# Nanobody variants against a peptidylprolyl isomerase

The target is a peptidylprolyl isomerase from a candidate division KSB1 bacterium.

Target sequence: MKPEADHIEVQHILIGFYGSLPGQSLNRPQSEAEALAKQVFEQAQQGADFDALVRQYSNDAYPGRYKLANAGVATTEGEYDRRMMVTGFGDVAFQLEVGEIGMAAYDPEKSKYGWHIIKRLQ

Starting nanobody, numbered sequentially like the target: QVQLAESGGGLVQPGGSLRLSCSASGGISSNFDMGWYRQAPGKQRELVASISGSSRTITNYADSVKGRFTISRDNVEKRVYLEMNNLKPEDTAVYYCNAASGVFDYWGQGTQVTVSS

All structures here, and all gains or losses in binding, are computed rather than measured.

## Phe104 to Val

Q: The starting nanobody is the first template for comparison. Its CDR3 residue Phe104 rests against target Tyr66, Tyr80, Met84 and Met85. What does Val do there?

A: Predicted binding is essentially unchanged, and the template stays. The variant cannot be placed reliably, so any suggestion that the ring is dispensable is tentative.

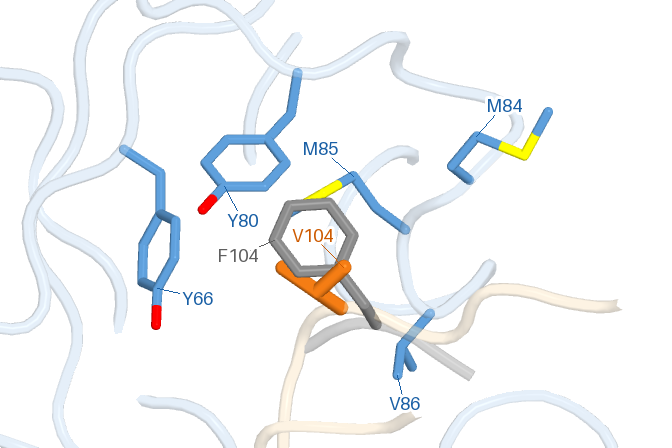
Phe104 to Val near target Tyr66, Tyr80, Met84 and Met85, with the old side chain gray, the new one orange and target residues blue. In every panel, a dashed line is a polar contact in that particular model; the text follows the consensus of the predictions, so the two can differ.

## Val103 to Asp

Q: Val103 in CDR3 contacts target His12, Tyr66, Met85 and Phe89, and forms a backbone hydrogen bond with target Val86. How does Asp fare?

A: Predicted affinity falls, and Val stays. The binding geometry is uncertain, but burying a charge among largely nonpolar groups is probably costly.

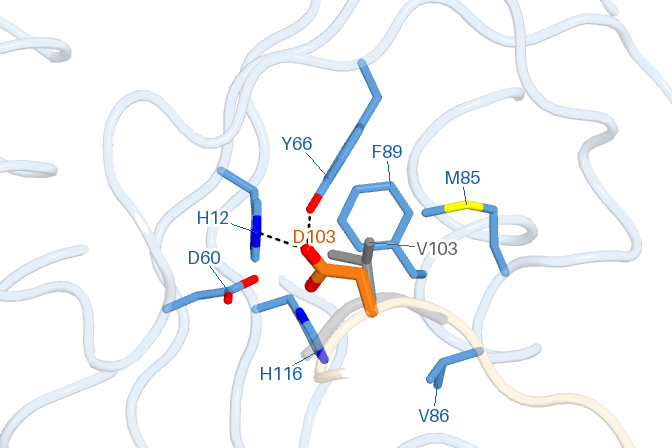
Val103 to Asp near target His12, Asp60, Tyr66 and Phe89.

## Val103 to Ala

Q: What if the same valine, surrounded by target His12, Tyr66, Met85 and Phe89, becomes Ala?

A: The modelled interaction gets stronger, and this variant becomes the template. Ala keeps the contacts with target Tyr66 and Phe89 and the backbone bond to Val86, while binder Asp33 gains a hydrogen bond to target Tyr113. A smaller side chain may let the loop settle more comfortably.

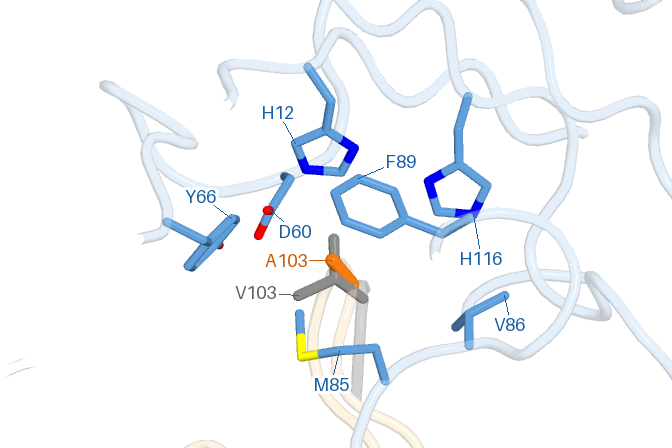
Val103 to Ala near target His12, Tyr66, Val86 and Phe89.

## Gly102 to Tyr

Q: Gly102 in CDR3 only grazes target His12, Leu14, Asp60, Val86, Tyr113 and His116. What follows from replacing it with Tyr?

A: Predicted binding is reduced, so Gly stays. Tyr meets target Leu14, Leu21, Pro22 and Asp60 and hydrogen-bonds to Gln24 and the Pro22 backbone. However, binder Asp33 and Ser52 lose target Pro22, and binder Tyr37 loses its bond to target Lys112. The loop may need glycine's small size or flexibility.

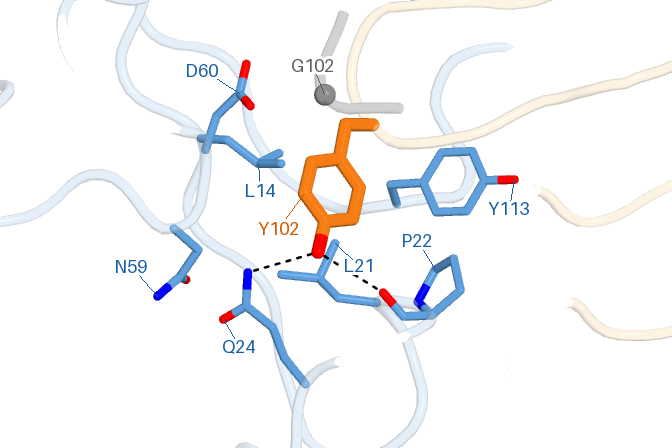
Gly102 to Tyr near target Leu14, Leu21, Pro22, Gln24 and Asp60.

## Phe104 to Tyr

Q: Binder Phe104 now lies against target Tyr66, Tyr80 and Met85. What is the effect of Tyr, which adds a hydroxyl?

A: The replacement is expected to hurt and is dropped. The ring keeps target Tyr80 and Met85 but leaves Tyr66. Elsewhere, binder Asp105 takes over the bond to target Tyr113 from Asp33, among other shifts. The extra hydroxyl may fit poorly and nudge the loop aside.

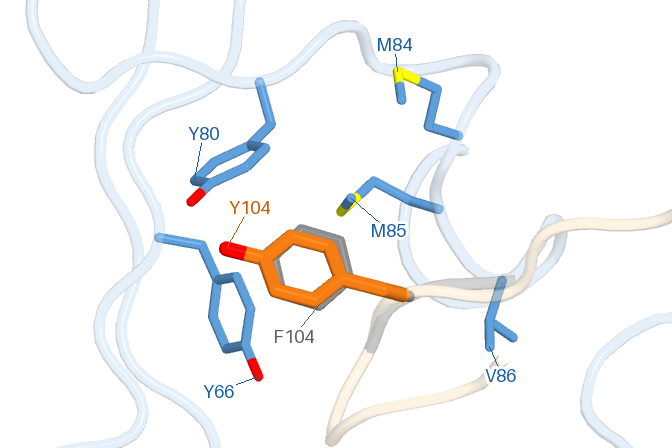
Phe104 to Tyr near target Tyr66, Tyr80 and Met85.

## Arg56 to Lys

Q: Arg56 in CDR2 brushes target Ser25. Does Lys make a difference?

A: Predicted affinity holds level, and the template is unaltered. Lys finds no lasting partner, suggesting that this exchange of positive side chains is peripheral to the interface.

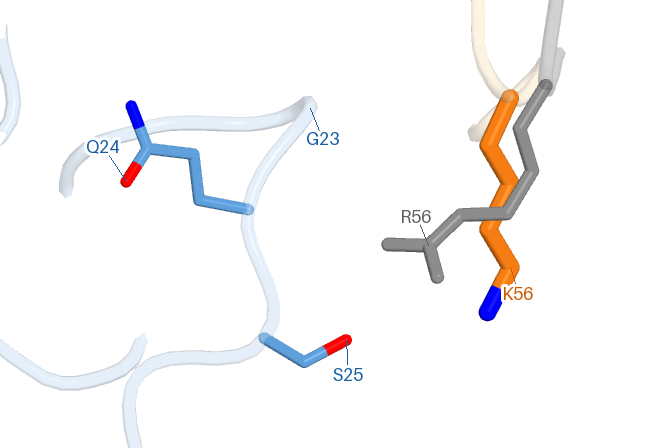
Arg56 to Lys near target Gly23, Gln24 and Ser25.

## Asn98 to Asp

Q: Asn98 in CDR3 hydrogen-bonds to target Lys112. What happens with negatively charged Asp?

A: The modelled interaction is about as strong as before, so Asn stays. Asp forms a salt bridge with target Lys112, and binder Gln39 and Arg45 reach target Glu109. Binder Asp105 loses its own salt bridge to that lysine, so one ion pair may simply replace another.

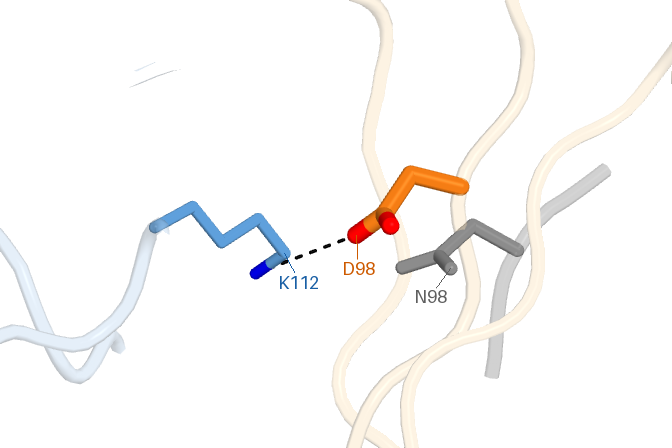
Asn98 to Asp beside target Lys112.

## Asp33 to Phe

Q: Asp33 in CDR1 touches target Pro22 and hydrogen-bonds to target Tyr113. How does Phe compare?

A: Predicted affinity falls, and Asp is retained. Phe lies against both target residues but cannot make the hydrogen bond, and binder Tyr37 and Asn98 lose their bonds to target Lys112. Nonpolar contact seems a poor substitute for the polar link, even though binder Asp105 now bonds to target Tyr113.

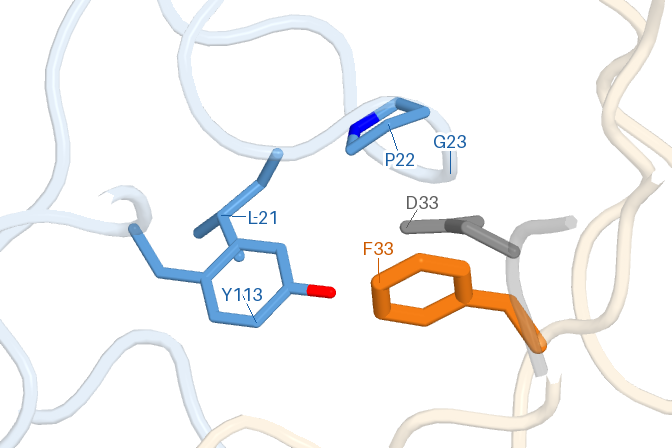
Asp33 to Phe near target Pro22 and Tyr113.

## Ala103 to Tyr

Q: Binder Ala103 touches target Tyr66 and Phe89 and bonds to the Val86 backbone. What does Tyr do in this aromatic neighborhood?

A: Predicted binding is greatly reduced, so Ala stays. No dependable placement emerges, but a site that prefers Ala to Val probably lacks room for a ring.

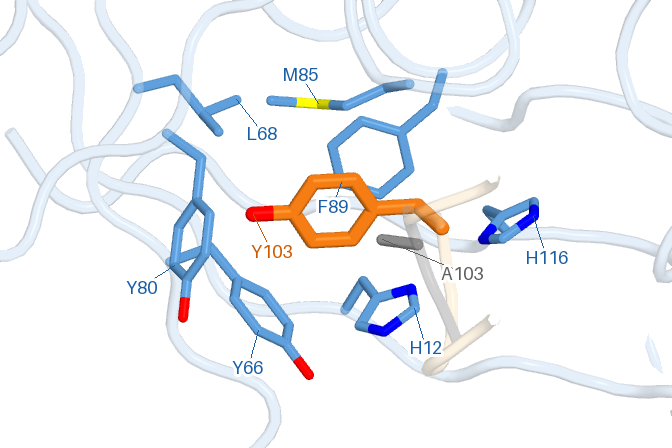
Ala103 to Tyr near target His12, Tyr66, Phe89 and His116.

## Gly102 to Asp

Q: Binder Gly102 sits lightly against target residues including Leu14, Asp60 and Tyr113. How does Asp fare?

A: The modelled interaction gets much weaker, and Gly is kept. The geometry is unresolved. As with Tyr, adding a side chain may disturb the loop, and repulsion from target Asp60 could add to the cost.

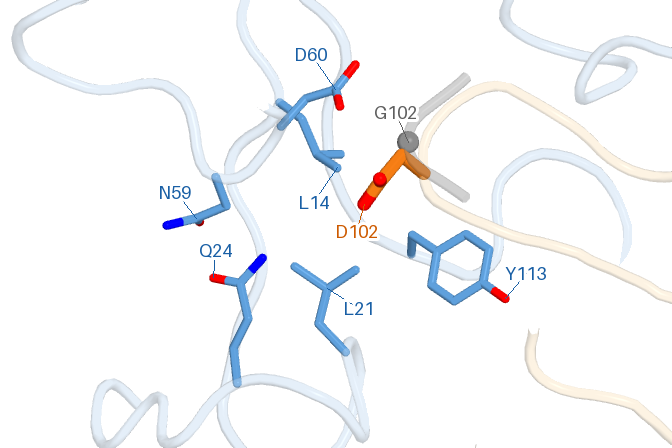
Gly102 to Asp near target Leu14, Asp60 and Tyr113.

## Ser101 to Tyr

Q: Ser101 in CDR3 makes only glancing contact with target Tyr113. What comes of replacing it with Tyr?

A: Predicted affinity rises, and Tyr101 joins Ala103 in the template. It lies against target Leu21 and Pro22 and hydrogen-bonds to Gln24. Binder Tyr37 and Asn98 release target Lys112, and binder Ser52 leaves target Pro22. Tyr reaches much the same loop as it does from position 102, but here it spares the glycine, which may explain the difference.

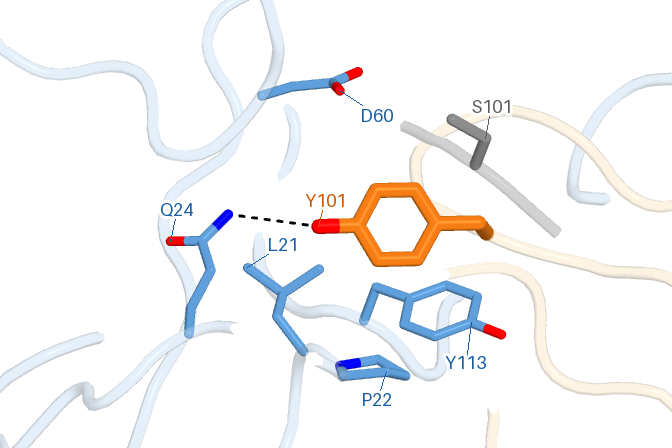
Ser101 to Tyr near target Leu21, Pro22 and Gln24.

## Asp33 to Ile

Q: Binder Asp33 still hydrogen-bonds to target Tyr113. What happens with branched, nonpolar Ile?

A: Predicted affinity falls sharply, so Asp remains. Ile touches target Pro22, and the nanobody shifts position. Binder Ala100 loses its backbone bond to target Tyr113, and binder Tyr101 loses target Leu21 and Gln24. Together with the Phe result, this suggests that the Asp33 bond helps orient the binder.

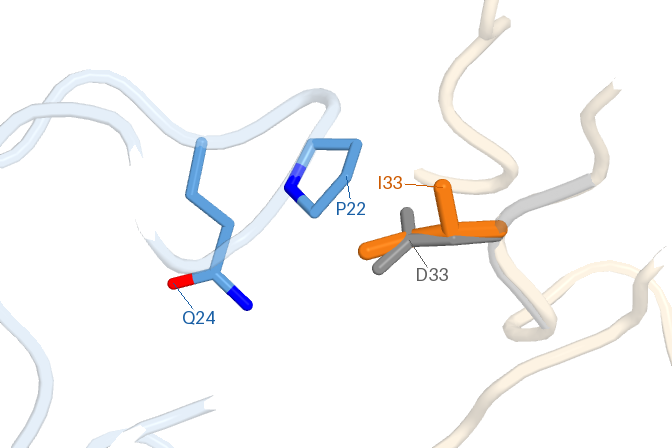
Asp33 to Ile near target Pro22 and Gln24, with the old binder laid onto the new pose.

## Ser52 to Arg

Q: Ser52 in CDR2 has no persistent target contact in this template. What does Arg do there?

A: Predicted binding is improved, and Arg52 is carried forward. It hydrogen-bonds to the backbone of target Gly19 and Ser20 and rests against Pro22, while binder Asp33 adds contact with target Tyr113. Arginine's length and hydrogen-bond donors probably suit backbone carbonyls beyond serine's reach.

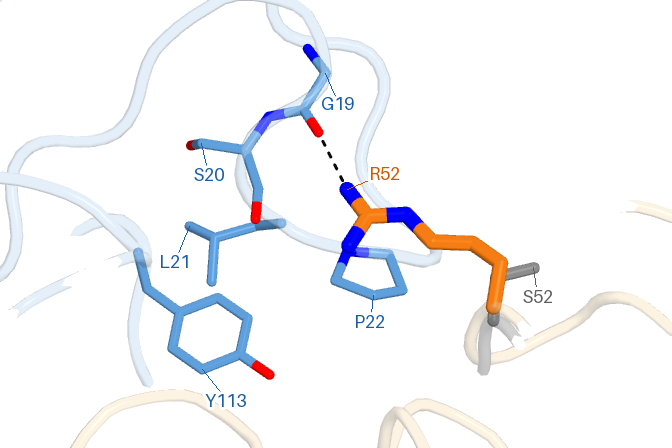
Ser52 to Arg near target Gly19, Ser20 and Pro22.

## Ile58 to Tyr

Q: Ile58 in CDR2 does not consistently touch the target. What is the effect of Tyr?

A: Predicted binding is about the same, and Ile stays. Tyr also finds no regular partner, apparently because the position is too far from the target.

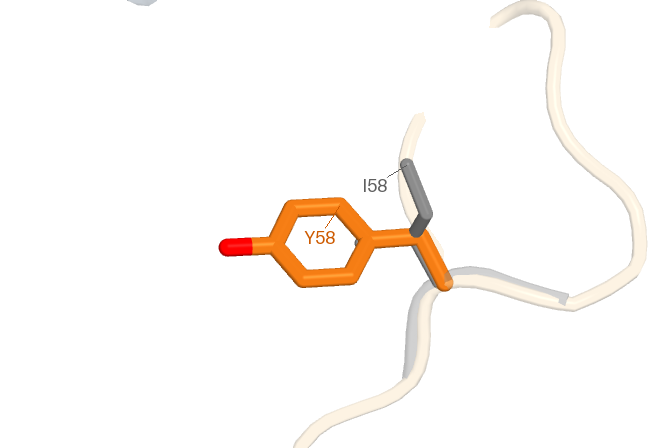
Ile58 to Tyr, with no target residue close enough to be drawn.

## Ser54 to Gly

Q: Ser54 in CDR2 skims target Pro22 and Gly23. What if it becomes Gly?

A: Predicted affinity hardly moves, and the template keeps Ser. Gly remains in faint contact with target Pro22, so the serine side chain probably contributes little.

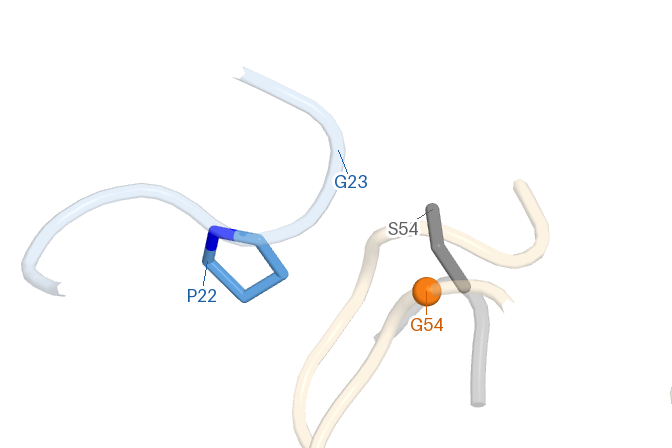
Ser54 to Gly near target Pro22 and Gly23.

## Asp105 to Met

Q: Asp105 in CDR3 now forms a backbone hydrogen bond with target Met84 and leans on target Val86. How does Met compare?

A: The modelled interaction gets weaker, and Asp stays. Met preserves both interactions, so the contacts do not explain the loss.

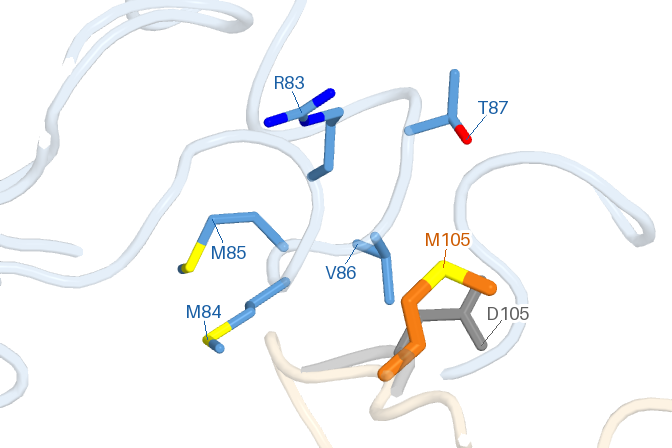
Asp105 to Met near target Met84 and Val86.

## Ala103 to Asp

Q: In the present template, binder Ala103 touches target Phe89 and bonds to the Val86 backbone. What does Asp do in this setting?

A: It is expected to hurt, and Ala is kept. Asp retains both interactions and hydrogen-bonds to target His12, Tyr66 and His116, but sits close to the like charge of target Asp60. Repulsion and the cost of burying a carboxylate probably outweigh the new bonds.

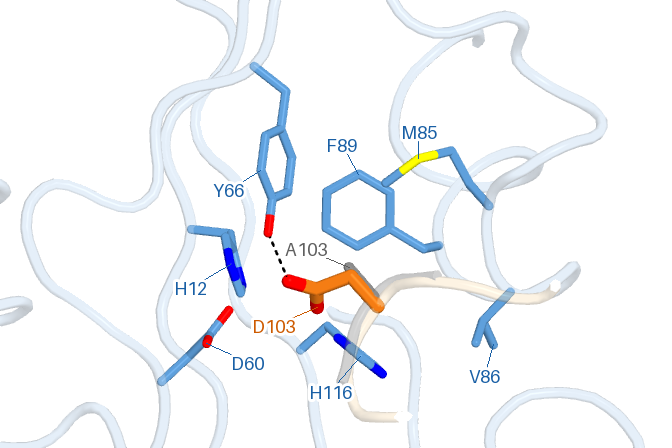
Ala103 to Asp near target His12, Asp60, Tyr66 and His116.

## Phe104 to Asn

Q: Binder Phe104 contacts target Tyr66, Tyr80 and Met85. What happens with smaller, polar Asn?

A: Predicted binding is effectively unchanged, and Phe stays. Asn only brushes this patch, while binder Ala103 regains contact with target Tyr66, perhaps compensating. As the less certain Val result also suggests, the ring appears optional.

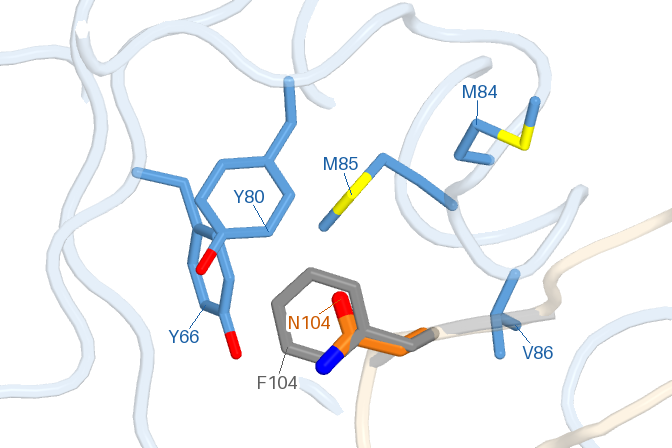
Phe104 to Asn near target Tyr66, Tyr80 and Met85.

## The final design

The best design combines Val103 to Ala, Ser101 to Tyr and Ser52 to Arg. Its predicted binding is far better than the starting nanobody's, and its interface is modelled with confidence.

Final sequence: QVQLAESGGGLVQPGGSLRLSCSASGGISSNFDMGWYRQAPGKQRELVASIRGSSRTITNYADSVKGRFTISRDNVEKRVYLEMNNLKPEDTAVYYCNAAYGAFDYWGQGTQVTVSS

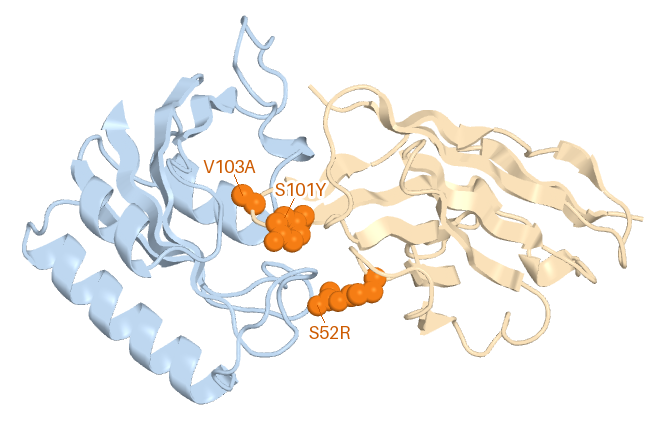
The whole final complex, with the target pale blue, the binder pale orange and side chains that differ from the start as orange spheres.

## What this target wants from a binder

The predictions favor a CDR3 held by backbone hydrogen bonds, from binder Ala100, Ala103 and Asp105 to target Tyr113, Val86 and Met84, respectively. Binder position 103 does best with a small, uncharged side chain beside target Phe89, and position 102 with glycine. Binder Phe104 and Tyr106 cover the patch of target Tyr66, Tyr80, Met84 and Met85, although smaller residues appear tolerated at 104.

The target loop from Gly19 to Gln24 favors side chains that combine reach, surface contact and hydrogen bonding, supplied by binder Tyr101 and Arg52. Binder position 33 favors Asp as a polar partner for target Tyr113.

The predictions argue against Tyr or Asp at binder positions 102 and 103, Phe or Ile at 33, Tyr at 104 and Met at 105. The replacements tried at 54, 56, 58 and 98 make little predicted difference.